# A helical minibinder for an archaeal gamma carbonic anhydrase family protein

This site on an archaeal gamma carbonic anhydrase family protein poses a mixed chemical problem. Its loops and strands place greasy side chains beside glycines, polar backbone groups and charges, so a binder must cover nonpolar surface without leaving buried polar groups unpartnered. All structures and binding changes described here are predictions from a computational model, not observations.

Target sequence: MKLSYKDKQPTISNAFFVAKNASIIGDVRLRNDTMVFFNAVLRGEDKPVVVEERSAVLDNAFVEGSRIGGGSLISHGATVHFAEIGEKVLIGIGAIVLDECIINQGAVIGAGAVVLSGTEVGENSLYTGVPAEKVKNIQGEKRVNTALASLREKCKHYHES

Starting binder, 94 residues: GKTEEEFARLAQLLFKLIAVQAKLAKKLPKYFEDDDDEDADFPGKDPEIQKLIQENRRVAQQFQQAEDRLKERHGFSAADLQAFFKAVAAEKQQ

Structure prediction before any mutation:
Amino acid sequence: MKLSYKDKQPTISNAFFVAKNASIIGDVRLRNDTMVFFNAVLRGEDKPVVVEERSAVLDNAFVEGSRIGGGSLISHGATVHFAEIGEKVLIGIGAIVLDECIINQGAVIGAGAVVLSGTEVGENSLYTGVPAEKVKNIQGEKRVNTALASLREKCKHYHES
Amino acid sequence: GKTEEEFARLAQLLFKLIAVQAKLAKKLPKYFEDDDDEDADFPGKDPEIQKLIQENRRVAQQFQQAEDRLKERHGFSAADLQAFFKAVAAEKQQ
């Protein structure tokens, strides 16, 4: 479902997959080869949502007023609220990224982690827990590239019955 | 006082977030391991999983609103609040 909000409307460039039951509301910009999965909500009312090239927003995820850097993955049920997500970042299952966070390139936010408002997560860092704290350095790009490749292959097999 | 009540509210909301994380980890143990990769076969249609995700989001939004009130109306910095939350979370995990 695509919905305008005031004079703001979605802009979808050559997306690879956009689920019919995803909610794409207001100024939401989906760049080339992006994937938006089932029941995801992208809300660009007060601030735009920009999903850069090859990034994916998975089932039941919620993204509001945020930029998602290229080749990044917002996993199942994750929430990204008024934040900046860098390139090749993994936001884990059910993780929450709160207002004014900056998640730098190659970072991994562990499943269920809560990144408190105003936190800057360093490049190639693994953060876990509530509140999220750095656990170690990590090669987030490798994890994200593997996951995105699997997702793109999976998308080729969805068929109406 | 009112400030004390709002900090108690924030602590309560943080505990709810921790509890939802624990419930998700119990239902999805393979996804909560440090070395586990994301899995495209995630059971997103499971009503219990969807309910937990919705609760997590609702509590997170309430948490953000409560935090904003403390910053805006009572002058606490983000650093003050982060220190508070880390102390509360450390006590909960013991």
């Amino acid at each position: 479902m695509k919905l305008s909000y005031k004079d703001k409307q979605p802009t979808i460039s050559n997306a690879f997959f956009v689920a019919k039951n995803a909610s794409i509301i207001g100024d939401v910009r989906l760049r080339n080869d992006t994937m938006v999965f089932f029941n995801a909500v992208l809300r660009g009312e007060d601030k735009p949502v920009v999903v850069e090239e090859r990034s994916a927003v998975l089932d039941n995820a919620f993204v509001e007023g945020s930029r998602i850097g290229g080749g990044s993955l917002i996993s199942h049920g994750a929430t990204v609220h008024f934040a900046e997500i860098g390139e090749k970042v993994l936001i884990g299952i059910g993780a929450i990224v709160l207002d004014e966070c900056i998640i730098n390139q190659g970072a991994v936010i562990g499943a269920g982690a809560v990144v408190l408002s105003g936190t800057e997560v360093g490049e190639n860092s693994l953060y876990t827990g509530v509140p999220a704290e750095k656990v170690k350095n990590i090669q987030g790009e490798k994890r994200v590239n593997t996951a995105l490749a699997s997702l793109r292959e999976k998308c080729k097999h969805y068929h109406e019955s | 006082g009112k400030t004390e009540e709002e900090f108690a509210r924030l602590a309560q909301l943080l505990f709810k977030l921790i509890a939802v994380q624990a419930k998700l980890a119990k239902k999805l143990p393979k996804y909560f391991e440090d070395d586990d990769d994301e899995d495209a076969d995630f059971p997103g249609k499971d009503p219990e999983i969807q309910k937990l995700i919705q609760e997590n989001r609702r509590v997170a939004q309430q948490f953000q609103q409560a935090e904003d009130r403390l910053k805006e109306r009572h002058g606490f910095s983000a650093a003050d609040l982060q220190a508070f939350f880390k102390a509360v979370a450390a006590e909960k995990q013991q």

Each candidate is compared with the template, the best design up to that point. Substitutions are always in the binder.

## The central patch and its edges

The candidate p.Ala60Val comes out behind in the prediction. Either side chain, on the binder's helix 3, rests against target Ile96. With valine, contacts shift elsewhere, and binder Glu38 loses its hydrogen bond to target Ser75. The branched side chain may be too bulky for this spot, and alanine stays.

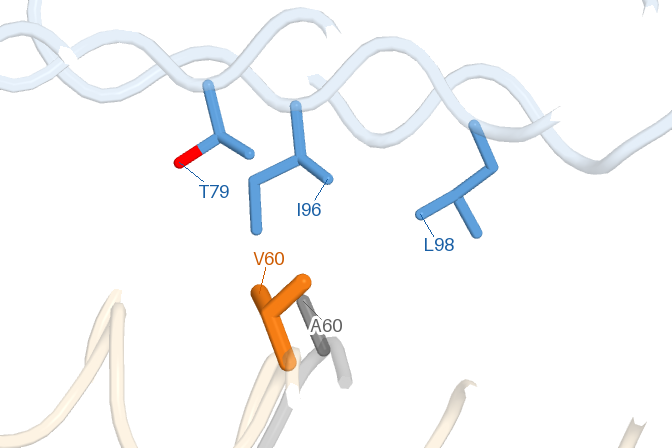
The p.Ala60Val substitution near target Thr79, Ile96 and Leu98, with the old side chain gray, the new one orange and target residues blue. Throughout, dashed lines are the polar contacts of just the one model drawn; some don't hold up in repeat predictions, and the text doesn't count them.

With p.Phe85Ile, the design comes out far ahead in the prediction and becomes the template. This helix 4 position meets target Leu116 both before and after, so the contacts alone do not explain the gain. A compact aliphatic group may fit against the leucine better than a flat ring does.

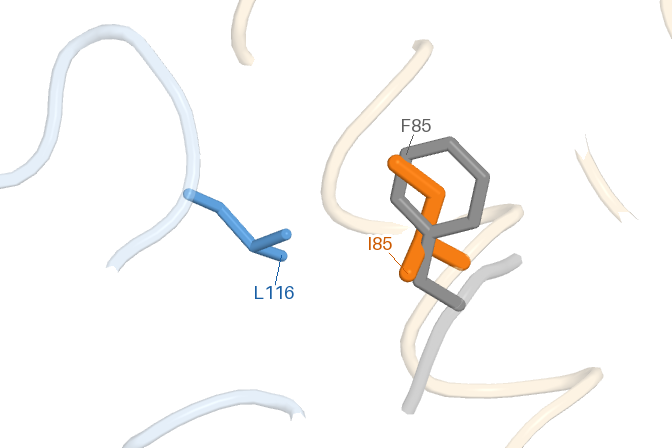
The p.Phe85Ile substitution beside target Leu116.

The pair p.Asp41Leu + p.Asn56Met comes out ahead in the prediction, and both are carried forward. On helix 2, Asp41 has no lasting partner in the template, whereas leucine reaches target Ala147. On helix 3, methionine gives up Asn56's hydrogen bond to the target Gly94 backbone, keeps target Ile96 and adds target Gly112. More nonpolar coverage plausibly helps, but the binder also shifts position, and neither substitution can be credited alone.

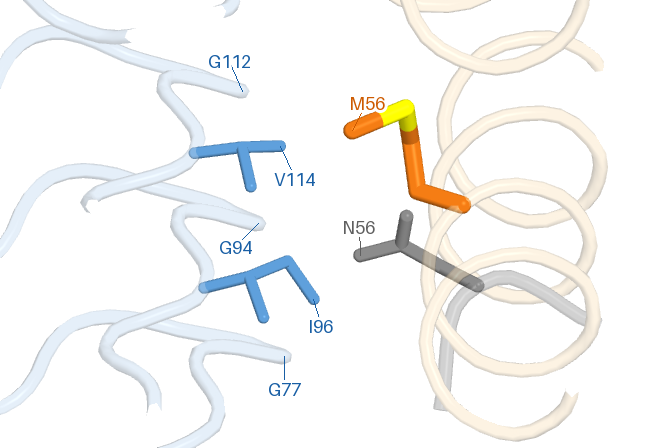
The p.Asn56Met substitution among target Gly94, Ile96, Gly112 and Val114.

## Around target Val130 and Leu116

Next, p.Leu14Met comes out level in the prediction. On helix 1, leucine only grazes target Val130, while methionine settles against it. Hydrogen bonds come and go elsewhere, including the loss of binder Gln64's bonds to target His81 and Asp99. The closer contact brings no net benefit, and leucine stays.

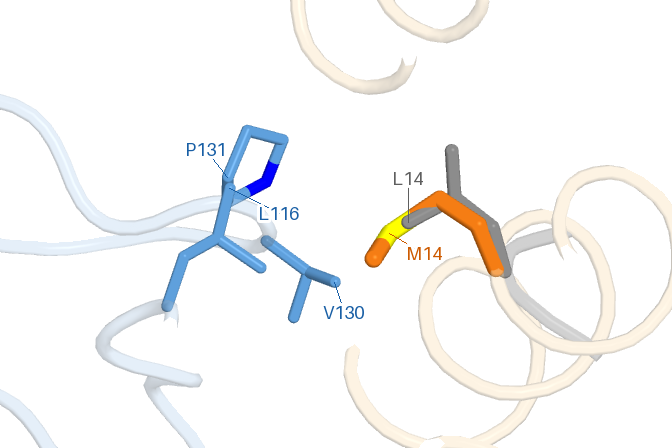
The p.Leu14Met substitution near target Leu116, Val130 and Pro131.

The candidate p.Ile18Met + p.Gln82Arg + p.Gln93Arg comes out ahead in the prediction and is the new template. Met18 preserves helix 1's contact with target Val130. On helix 4, Arg82 still lies against target Leu116 and bonds to the target Ser117 backbone, but exchanges a hydrogen bond to target Thr119 for contact with target Gly118. Arg93 bonds to the target Val130 backbone, where glutamine has no steady partner, and binder Ile85 now reaches target Pro131. Arginine's long stem and hydrogen-bonding tip may suit these exposed loops, though the individual contributions are unresolved.

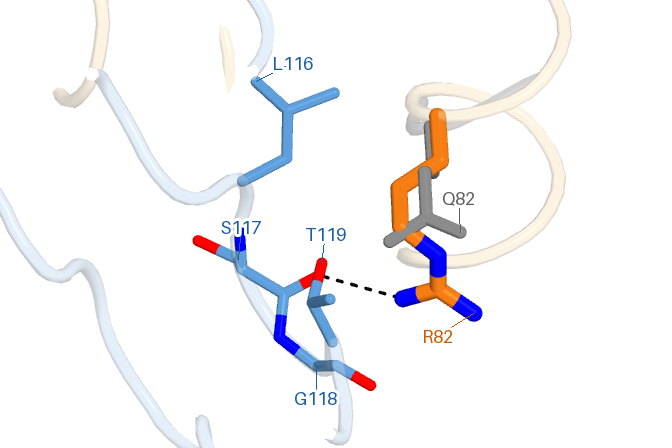
The p.Gln82Arg substitution beside target Leu116, Ser117, Gly118 and Thr119.

Combining p.Met56Ser + p.Ala60Leu + p.Ile85Met leaves the design far behind in the prediction. Ser56 scarcely reaches target Ile96 and loses target Gly112, while Met85 holds neither target Leu116 nor Pro131. Leu60 adds target Thr79 to its Ile96 contact, and binder Gln21 finds new backbone partners, but the set is dropped. Lost nonpolar contact is a likely cause, perhaps compounded by crowding at position 60.

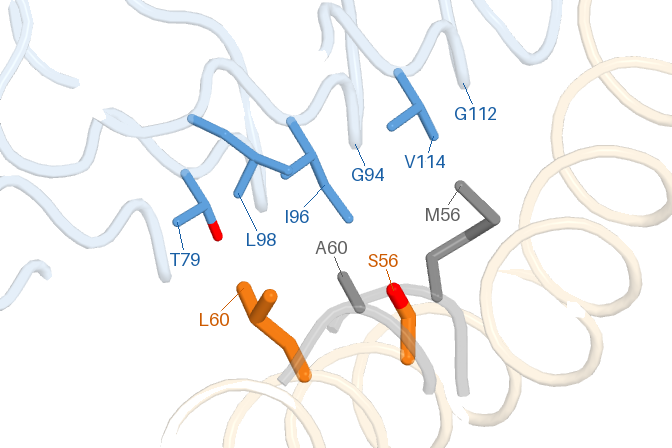
The p.Met56Ser + p.Ala60Leu substitutions near target Thr79, Ile96, Leu98 and Gly112.

## Polar positions at the rim

For p.Asp36Asn, the design comes out even with the template in the prediction. Aspartate in this binder loop has no steady target partner, and asparagine only brushes target Arg143. The charge seems to matter little here, and the template is unchanged.

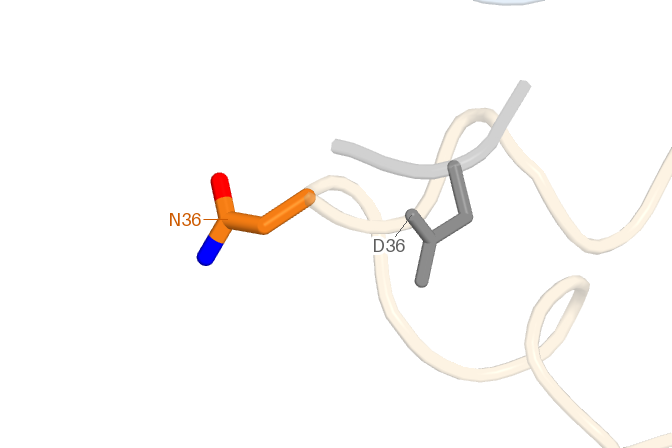
The p.Asp36Asn substitution, with the old binder laid onto the new pose and no target residue close enough to draw.

The charge reversal p.Glu67Arg comes out far behind in the prediction and is discarded. Glutamate on helix 3 lightly touches target Leu98 and Ser117, whereas arginine forms a salt bridge with target Glu100. Meanwhile, binder Phe63 loses target Leu98 and binder Arg82 loses target Gly118. The ion pair may come at the expense of neighboring packing.

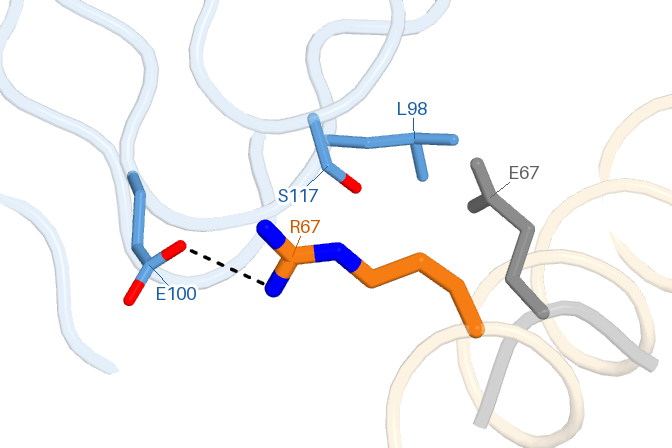
The p.Glu67Arg substitution near target Leu98, Glu100 and Ser117.

## Helices 1 and 4 along the target loops

With p.Leu17Tyr + p.Gln21Ser + p.Arg93Asp, the candidate comes out far behind in the prediction. Tyr17 makes fuller contact with target Val114 and Val130 than leucine does. However, Gln21 bonds to the target Ala111 backbone and lies against target Gly112 and Val130, while serine offers only a bond to the Gly112 backbone. Asp93 loses arginine's bond to the target Val130 backbone. Shortening these polar side chains may outweigh anything the ring adds, and none of the substitutions is kept.

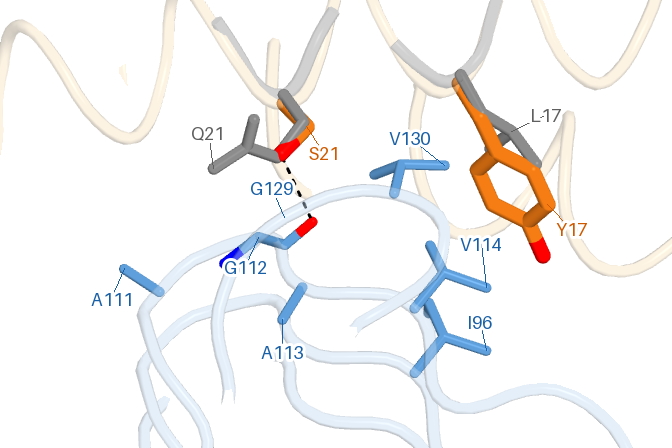
The p.Leu17Tyr + p.Gln21Ser substitutions near target Ala111, Gly112, Val114 and Val130.

Trimming with p.Leu14Ala comes out about level in the prediction, so leucine remains. Leucine skims target Val130 and Pro131, and alanine skims only Val130. Together with the methionine result, this suggests that position 14 bears little of the interface.

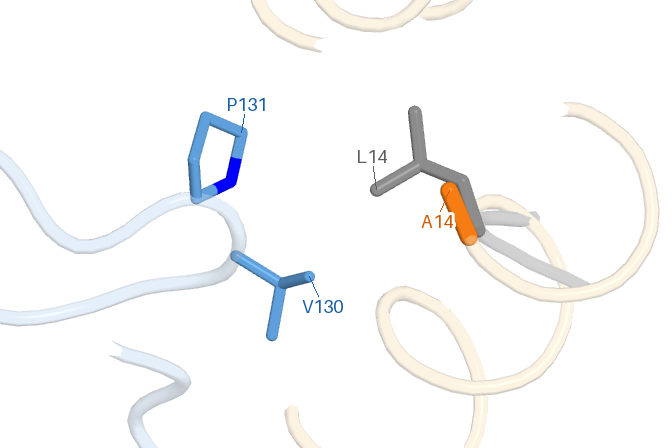
The p.Leu14Ala substitution near target Val130 and Pro131.

The set p.Ala40Val + p.Arg82Asn + p.Ile85Gln comes out behind in the prediction and is not retained. Position 40 on helix 2 remains at the fringe of target Ile93. Asn82 keeps the bond to the target Ser117 backbone and adds one to target Thr119, but loses target Leu116 and Gly118. Gln85 keeps target Leu116 and loses Pro131. An extra hydrogen bond apparently cannot replace that nonpolar coverage.

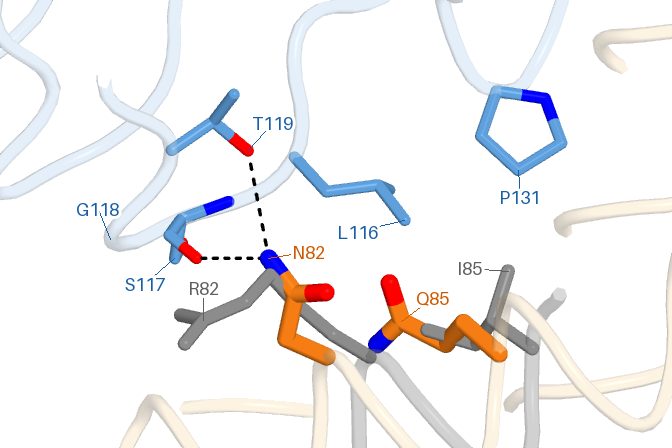
The p.Arg82Asn + p.Ile85Gln substitutions near target Leu116, Ser117, Thr119 and Pro131.

## The glycine loops and nearby nonpolar surface

The candidate p.Phe32Gln + p.Ile53Glu + p.Arg82Tyr comes out far behind in the prediction and is set aside. The model cannot place this binder reliably, so its new contacts are unknown. In the template, Phe32 on helix 1 has no steady partner, Ile53 on helix 3 covers target Gly77 and Gly94, and Arg82 lines the target's Leu116 loop. Burying a carboxylate against the glycines could be costly, but the cause is uncertain.

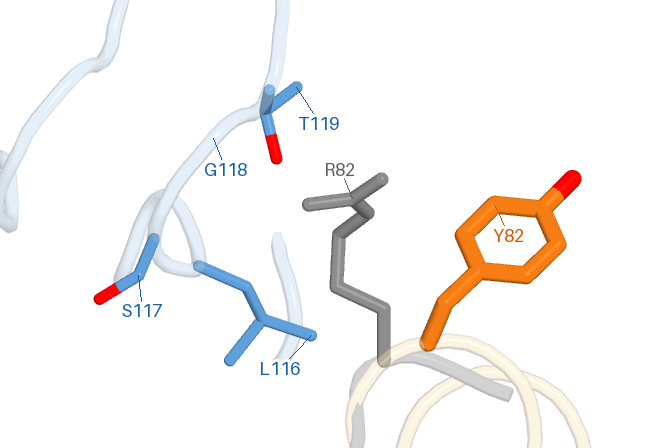
The p.Arg82Tyr substitution near target Leu116, Ser117, Gly118 and Thr119, with the variant laid onto the earlier design's pose.

On its own, p.Ile53Lys comes out behind in the prediction. Lysine leaves target Gly77 and Gly94 for target Ile93, and binder Pro43 loses target His76, although binder Asp35 gains a salt bridge with target Arg143. Glycines expose flat backbone, which a compact nonpolar side chain probably covers better than a flexible, charged one. Isoleucine stays.

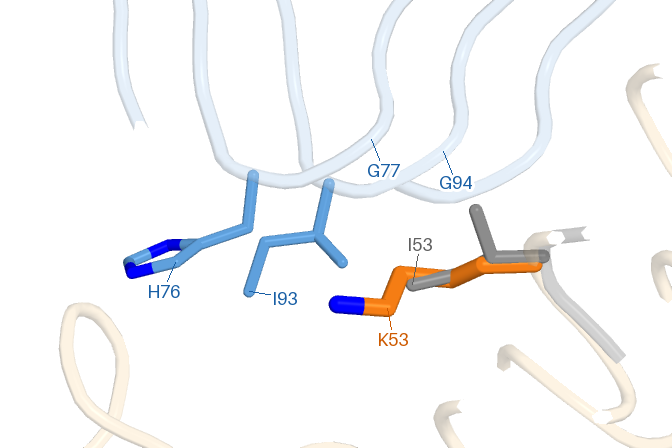
The p.Ile53Lys substitution among target His76, Gly77, Ile93 and Gly94.

Together, p.Phe32Leu + p.Phe63Ser + p.Ala78Asp come out far behind in the prediction and are dropped. Leu32 finds new contacts with target Leu90 and Val108. On helix 3, however, Ser63 loses the ring's hold on target Leu98 and Leu116, and on helix 4, Asp78 loses alanine's faint contact with target Ser117. Uncovering the leucines is a plausible cause, though it is not tested separately.

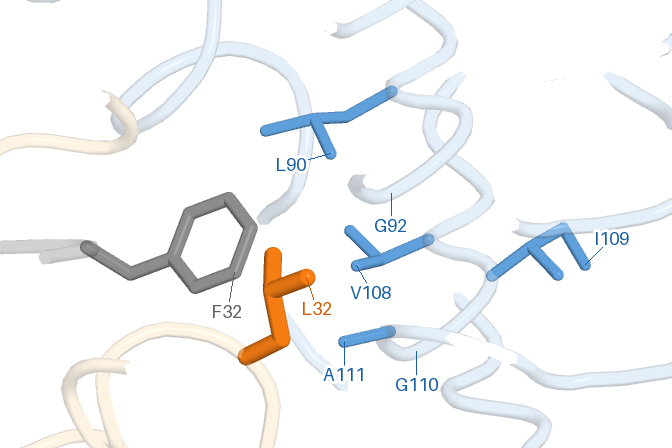
The p.Phe32Leu substitution near target Leu90, Val108 and Ala111, with the old binder laid onto the new pose.

The combination p.Ile53Met + p.Ala89Gly + p.Arg93Lys comes out behind in the prediction, leaving the template as it is. Met53 still covers target Gly77 and Gly94. Gly89 lacks the methyl group that meets target Pro131, and Lys93 does not keep the bond to the target Val130 backbone. The end of helix 4 may be loosened, especially as glycine tends to destabilize helices.

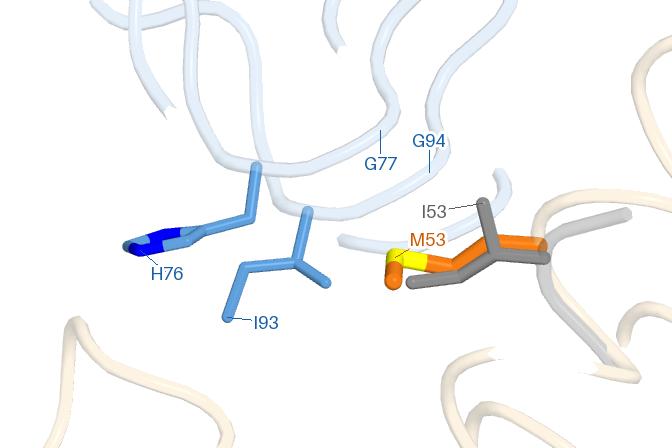
The p.Ile53Met substitution among target His76, Gly77, Ile93 and Gly94.

## The whole interface

The best design carries p.Ile18Met + p.Asp41Leu + p.Asn56Met + p.Gln82Arg + p.Phe85Ile + p.Gln93Arg. It comes out far ahead of the starting binder in the prediction, with a confidently modelled interface.

Final binder: GKTEEEFARLAQLLFKLMAVQAKLAKKLPKYFEDDDDEDALFPGKDPEIQKLIQEMRRVAQQFQQAEDRLKERHGFSAADLRAFIKAVAAEKRQ

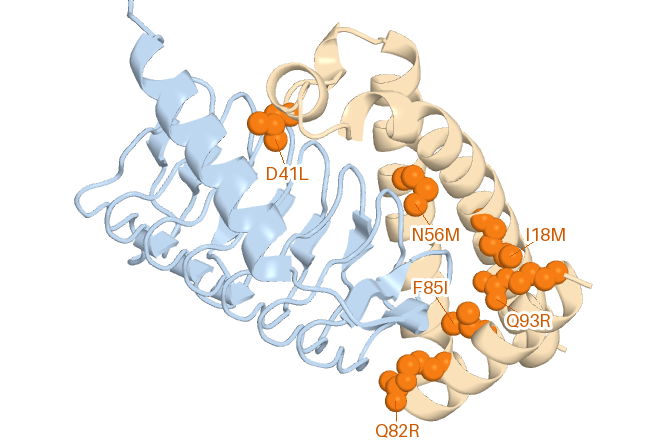
The final complex, with the target pale blue, the binder pale orange and side chains that differ from the start as orange spheres.

The predictions favor close nonpolar coverage: binder Ile53 over target Gly77 and Gly94, Met56 and a small Ala60 at target Ile96, and Phe63 across target Leu98 and Leu116. Binder Ile85, the clearest single gain, spans target Leu116 and Pro131, with Ala89 alongside. Long polar side chains at binder positions 21, 57, 82 and 93 supply hydrogen bonds to target backbone, though position 57 is never varied. Positions 14 and 36 appear tolerant.

The predictions disfavor extra bulk at binder position 60, lysine at 53 and arginine at 67. With less certainty, since those substitutions come in groups, they also disfavor shortening the side chains that cover the nonpolar patches or reach the target's backbone.